# Side-chain replacements in a minibinder against a monooxygenase

The target was a monooxygenase from an unclassified member of the Paracoccaceae.

Target sequence: MKKHFMCTHAFFDDDAKQAFEDASIGMTDRQIFEMMKGEKAEMLGHWRGNDDFFFCHWYAEDEDAIIDHLDKVGFNTLMNTLPNEMPIYMAHDKITDKTAEDMVKEN

Starting binder: NALRGQIFFQKLFAAPAREAGLSQKTESRFLKKFVELAQVYRVEEAFEELEDYVRRESGSPEAEDFLKRLRRAMRENEEELEEAFRDMRRR

Computed backbone of the complex, before any changes:
Amino acid sequence: MKKHFMCTHAFFDDDAKQAFEDASIGMTDRQIFEMMKGEKAEMLGHWRGNDDFFFCHWYAEDEDAIIDHLDKVGFNTLMNTLPNEMPIYMAHDKITDKTAEDMVKEN
Amino acid sequence: NALRGQIFFQKLFAAPAREAGLSQKTESRFLKKFVELAQVYRVEEAFEELEDYVRRESGSPEAEDFLKRLRRAMRENEEELEEAFRDMRRR
């Protein structure tokens, strides 16, 4: 059963940050989400500013599945990742009519 | 703020883990533990608690090498490390 994670990604250094930006510069959001979709883990959201860290929302079987997928696509050479499980997930474009308590019980 | 401290720990762990041959899965697990410890312990006590945790969970030569390298990195970054711990503290 997949769970929701908020992941914080920290670039190792400025060169790693630049390499990440260069690798993605021509990719659309569709292409990025397709690349970040695997059997056991998929990215559902991405938030990045100008700092040496950024956030991704992952829907995955466990933390290891997230890190395995990031390894597969080559990002573990540029950053490390700290996944935090979020048993309560609500998004305005994903109305489920569940309460927070309902969501906690399902996990 | 606590996010700045967490990011510093992520960066602090990276080279020691890679040089020791620690998988990023194991690194992530140890890092999460250290973030938790830094919220309640001072620098030295947090490291001692991390050592105990690591030895219970692994006890491998790689994990011991990681601890040695992490301690060196902590000594080399003492001022920033203390600031990161202050950022992790609440109240």

All structures and binding outcomes here were computed, not measured.

## Arg25 and Thr28

The binder received arginine in place of Lys25, which had contacted target Asp64, Ile67 and Asp68, and threonine in place of Ser28, which had hydrogen-bonded to the backbone of target Thr81. The pair appeared to impair predicted binding. Arg25 formed salt bridges with both aspartates but left Ile67, while Thr28 traded the hydrogen bond for packing against target Pro83. These exchanges revealed no clear cause.

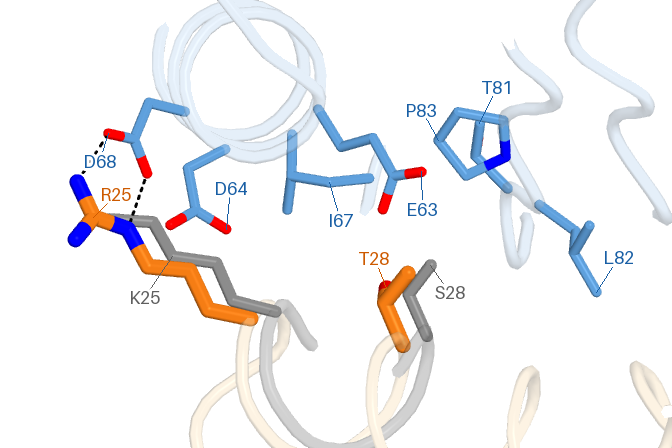
Arg25 and Thr28 near target Asp64, Asp68 and Pro83, with old side chains gray, new ones orange and target residues blue. Only one of the repeated predictions is pictured each time, with dashes for its possible hydrogen bonds; some don't hold up in repeat predictions, and the text doesn't count them.

## Ser7, Thr14 and Gln18

Serine went in place of Ile7, which lay against target Phe53, with threonine in place of Ala14 and glutamine in place of Arg18, both against target Phe12. The predicted effect was much weaker binding. Ser7 and Thr14 kept their partners, but Gln18 only grazed Phe12. Polar replacements probably covered these aromatic rings poorly.

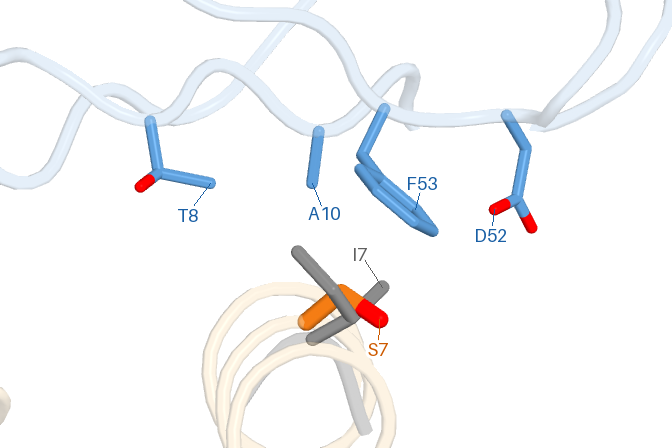
Ser7 near target Phe53.

## Arg24, Arg25 and Glu72

This variant put arginine in place of both Lys25 and Gln24, a backbone hydrogen-bond partner of target Asn76, and glutamate in place of Arg72, outside the interface. It was computed to be a poorer binder. Arg25 preserved lysine's contacts, whereas Arg24 lost the hydrogen bond, a possible cost.

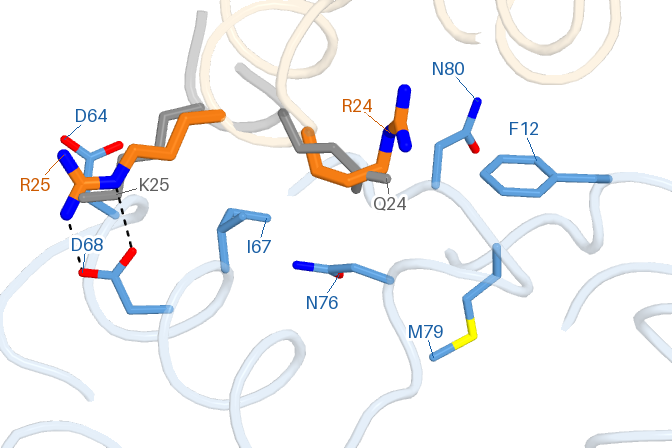
Arg24 and Arg25 near target Asn76, Asp64 and Asp68.

## His18, Ala25 and Met29

Histidine went in place of Arg18, alanine in place of Lys25, and methionine in place of Arg29, which had skimmed target Asp64. Introduced into the working design, still the starting sequence, they produced a large predicted loss in binding. His18 left target Phe12, the salt bridge to target Asp68 vanished, and three hydrogen bonds went elsewhere. Removing positive charge beside an acidic patch probably contributed.

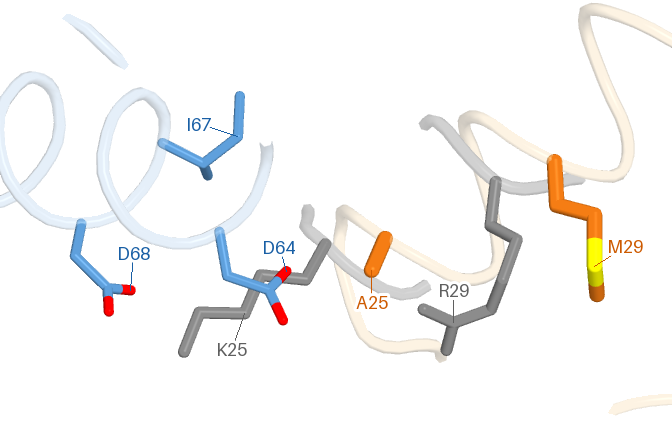
Ala25 and Met29 near target Asp64, Ile67 and Asp68.

## Gln18, Tyr24 and Ala35

Glutamine in place of Arg18 and tyrosine in place of Gln24 accompanied alanine in place of Val35, which had brushed target Leu82. The combination weakened modelled binding. Tyr24 packed against target Asp71 and Asn76 without hydrogen bonding, while Gln18 and Ala35 lost contact. Thinner coverage of target Phe12 and Leu82 may have been responsible.

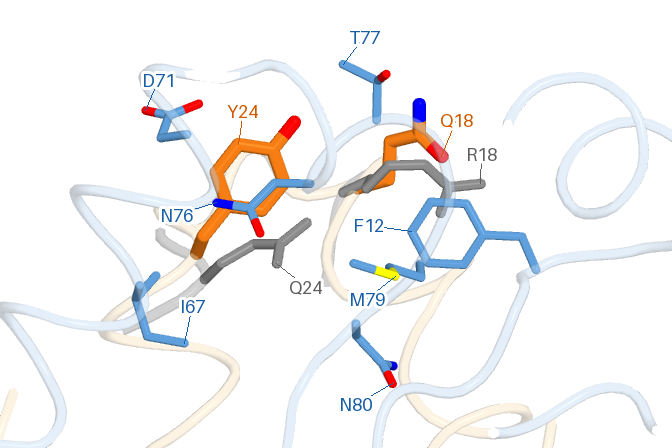
Tyr24 and Gln18 near target Asn76 and Phe12.

## Ser24, Arg25 and Leu57

Serine went in place of Gln24, beside target Asn76, arginine in place of Lys25, beside the acidic patch, and leucine in place of Glu57, outside the interface. The target was predicted to find this a tighter partner, and it became the working design. Arg25 bridged target Asp64 and Asp68, while the binder's Glu27 and Ser28 gained packing against target Asn80 and Ile67, respectively. The smaller serine perhaps let the second helix settle closer.

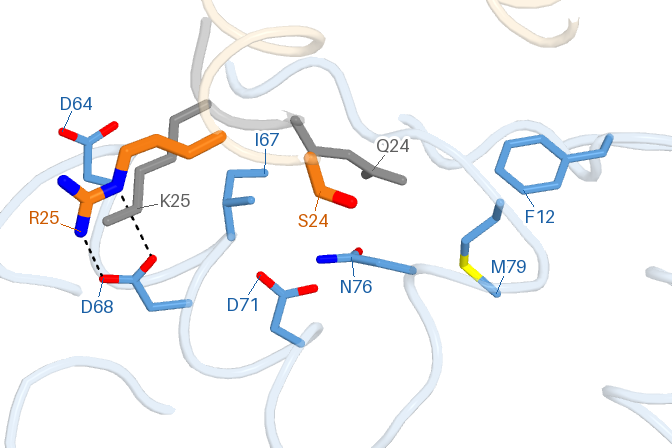
Ser24 and Arg25 near target Asn76, Asp64 and Asp68.

## Pro7, His18 and Ile29

Proline in place of Ile7 and histidine in place of Arg18 altered the partners of target Phe53 and Phe12. Isoleucine went in place of Arg29, by then salt-bridged to target Asp64. The set appeared to impair predicted binding severely. No reliable bound arrangement emerged, although proline, lacking a backbone amide hydrogen, may have disrupted the first helix.

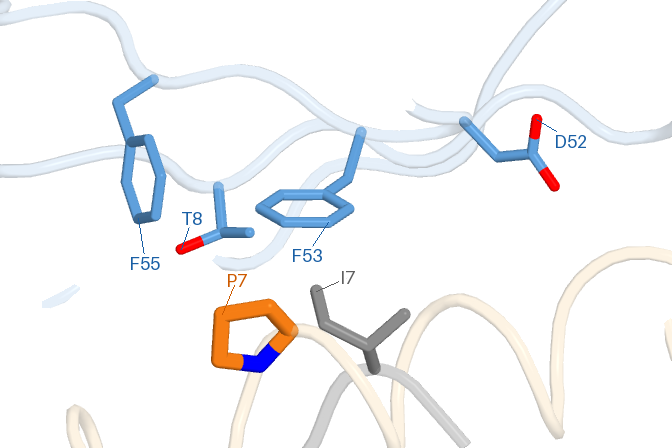
Pro7 near target Phe53 and Phe55.

## Gln24 and Lys25

Glutamine in place of Ser24 and lysine in place of Arg25 restored the original residues facing target Asn76 and the aspartates. The expected effect was weaker binding. Gln24 hydrogen-bonded to the target backbone, but the Asp64 salt bridge from position 25 disappeared, as did the packing gained by the binder's Glu27 and Ser28. Because Leu57 remained, the comparison supported Ser24 and Arg25 as a pair.

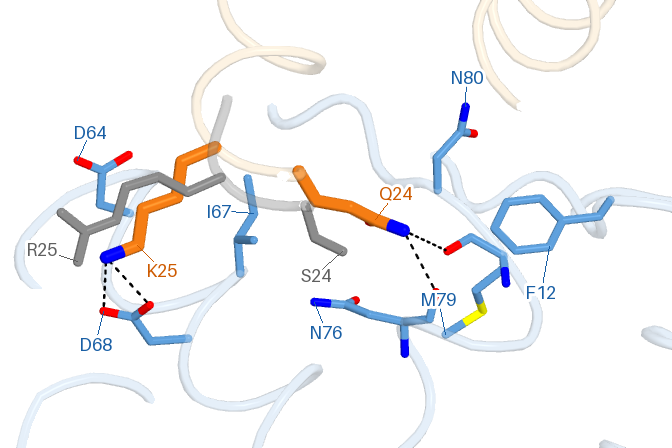
Gln24 and Lys25 near target Asn76, Met79 and Asp68.

## Gln3, Ile6 and Phe31

Glutamine went in place of Leu3, which touched target Phe55, with isoleucine in place of Gln6 and phenylalanine in place of Leu31, both against target Leu82. The variant was computed to be a far poorer binder. Those contacts persisted, but Ile6 could not keep glutamine's hydrogen bond to target Thr8. A polar amide against Phe55, or a bulky ring against Leu82, may also have fitted badly.

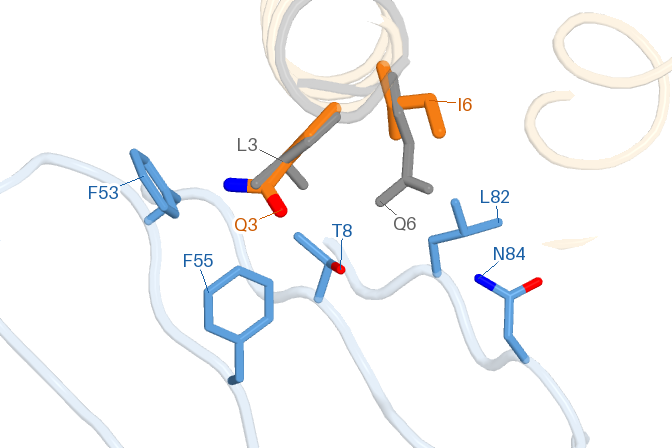
Ile6 and Gln3 near target Thr8, Phe55 and Leu82.

## Ser7, Thr24 and Met32

Serine in place of Ile7 and threonine in place of Ser24 accompanied methionine in place of Lys32, which had engaged target Glu63, Leu82 and the Pro83 backbone. Together they produced a large predicted loss in binding, with no dependable placement on the target. Methionine could supply neither lysine's salt bridge nor its hydrogen bond, and serine offered target Phe53 little nonpolar surface; either might have mattered.

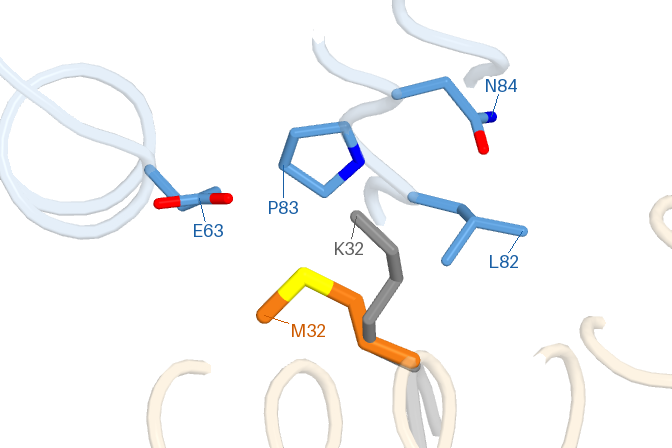
Met32 near target Glu63, Leu82 and Pro83.

## Glu26 and Thr28

Glutamate went in place of Thr26, outside the interface, and threonine in place of Ser28, which contacted target Ile67 and Thr81. The pair improved modelled binding and was carried forward. Glu26 made no lasting contact, while Thr28 gave up the hydrogen bond and packed against both Ile67 and target Pro83. Its extra methyl group plausibly suited that nonpolar site, but the first variant suggested that any benefit depended on neighboring residues.

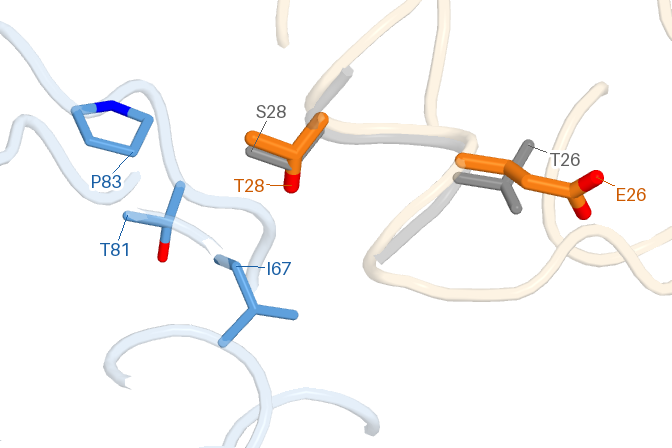
Thr28 and Glu26, with target Ile67, Thr81 and Pro83.

## Arg49 and Glu72

Arginine in place of Glu49 and glutamate in place of Arg72 reversed two charges outside the interface. The target was predicted to find this an essentially unchanged partner, and the working design stood. Neither new residue engaged the target, which probably explained the tolerance.

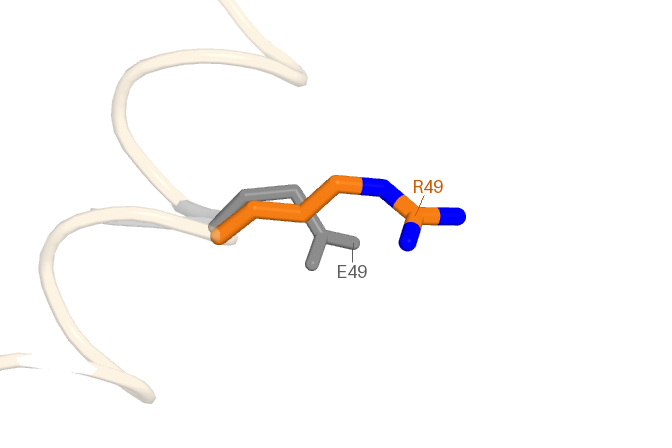
Arg49, with no target residue nearby.

## Ile3, Thr10 and Gln27

Isoleucine went in place of Leu3, against target Phe53 and Phe55, with threonine in place of Gln10 and glutamine in place of Glu27. Gln10 and Glu27 had both hydrogen-bonded to target Asn80, and Gln10 also to the backbone of target Thr8. The set appeared to impair predicted binding greatly. Ile3 kept both rings, but those hydrogen bonds disappeared, probably in part because threonine was too short to span the site.

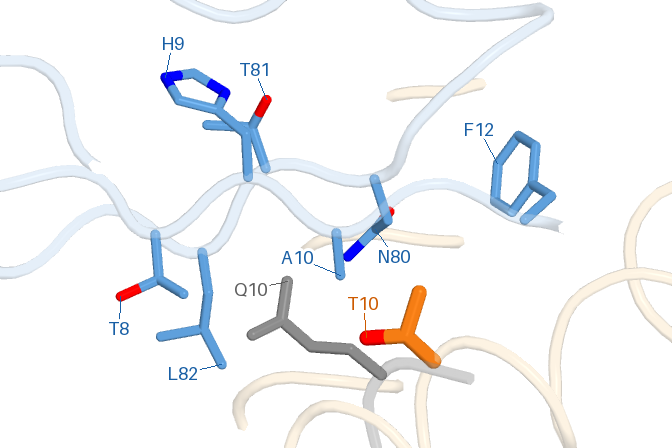
Thr10 near target Thr8, Ala10, Phe12 and Asn80.

## Ile9, Ala43 and Ala87

Isoleucine went in place of Phe9, and alanine in place of both Val43 and Asp87, none of them in steady contact with the target. The predicted effect was stronger binding, and all three were retained. The binder's Arg4 gained salt bridges to target Asp51 and Asp52, and its Ser24 hydrogen-bonded to target Asp71, although Gln6 lost its bond to target Thr8. The effect was presumably indirect, perhaps through shifted helix packing.

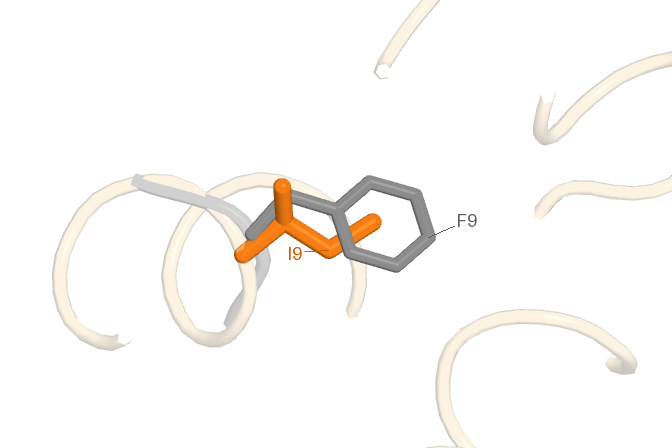
Ile9, with no target residue nearby.

## Ser1, Arg39 and Ala90

Serine in place of Asn1, arginine in place of Gln39 and alanine in place of Arg90 changed three more noncontacting positions. The variant was computed to be about neutral and was not adopted. The new residues likewise stayed clear of the target.

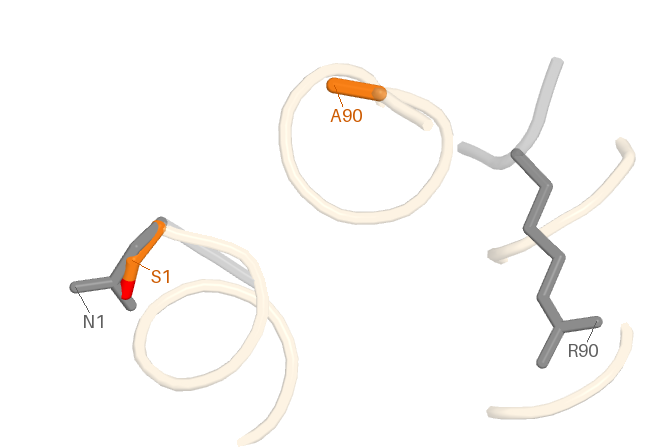
Ser1 and Ala90, with no target residue nearby.

## Glu3, Glu11 and Gln18

Glutamate went in place of both Leu3 and Lys11, the latter salt-bridged to target Asp52, and glutamine in place of Arg18. Introduced into the working design, they produced a predicted loss in binding. Gln18 still touched target Phe12, but Glu3 lost target Phe55, and Glu11 set a negative charge beside Asp52, where repulsion was likely.

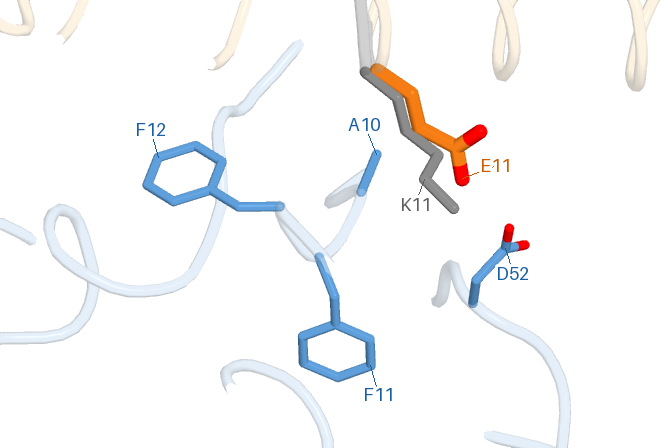
Glu11 near target Asp52.

## The final design

The best design carried Ile9, Ser24, Arg25, Glu26, Thr28, Ala43, Leu57 and Ala87. It was predicted to bind far better than the start, through a confidently modelled interface.

Final binder: NALRGQIFIQKLFAAPAREAGLSSREETRFLKKFVELAQVYRAEEAFEELEDYVRRLSGSPEAEDFLKRLRRAMRENEEELEEAFRAMRRR

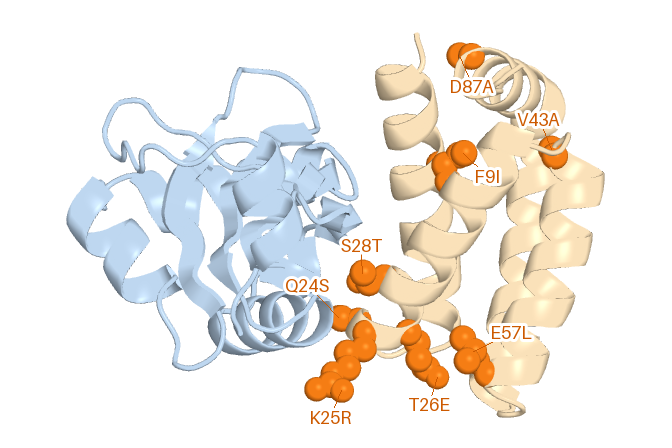
The final complex, with the target pale blue, the binder pale orange and replaced side chains as orange spheres.

## What the predictions favored

Since replacements came in groups, preferences at single positions remained inferences. On the binder's first helix, the predictions favored nonpolar Leu3 and Ile7 against target Phe53 and Phe55, Ala14 and long Arg18 against target Phe12, and positive Arg4 and Lys11 facing the target's Asp51–Asp52 loop. Gln10, with Glu27 on the second helix, supplied hydrogen bonds to target Asn80.

Along that second helix, they favored small, polar Ser24 beside target Asp71 and Asn76, and positive Arg25, Arg29 and Lys32 facing target Glu63, Asp64 and Asp68. Thr28, Leu31 and Val35 covered the nonpolar surface of target Ile67, Leu82 and Pro83.

The predictions discouraged proline in the first helix, polar replacements against the phenylalanines, bulk at position 24, a shortened side chain at position 10, and removing or reversing positive charges opposite the target's acidic residues.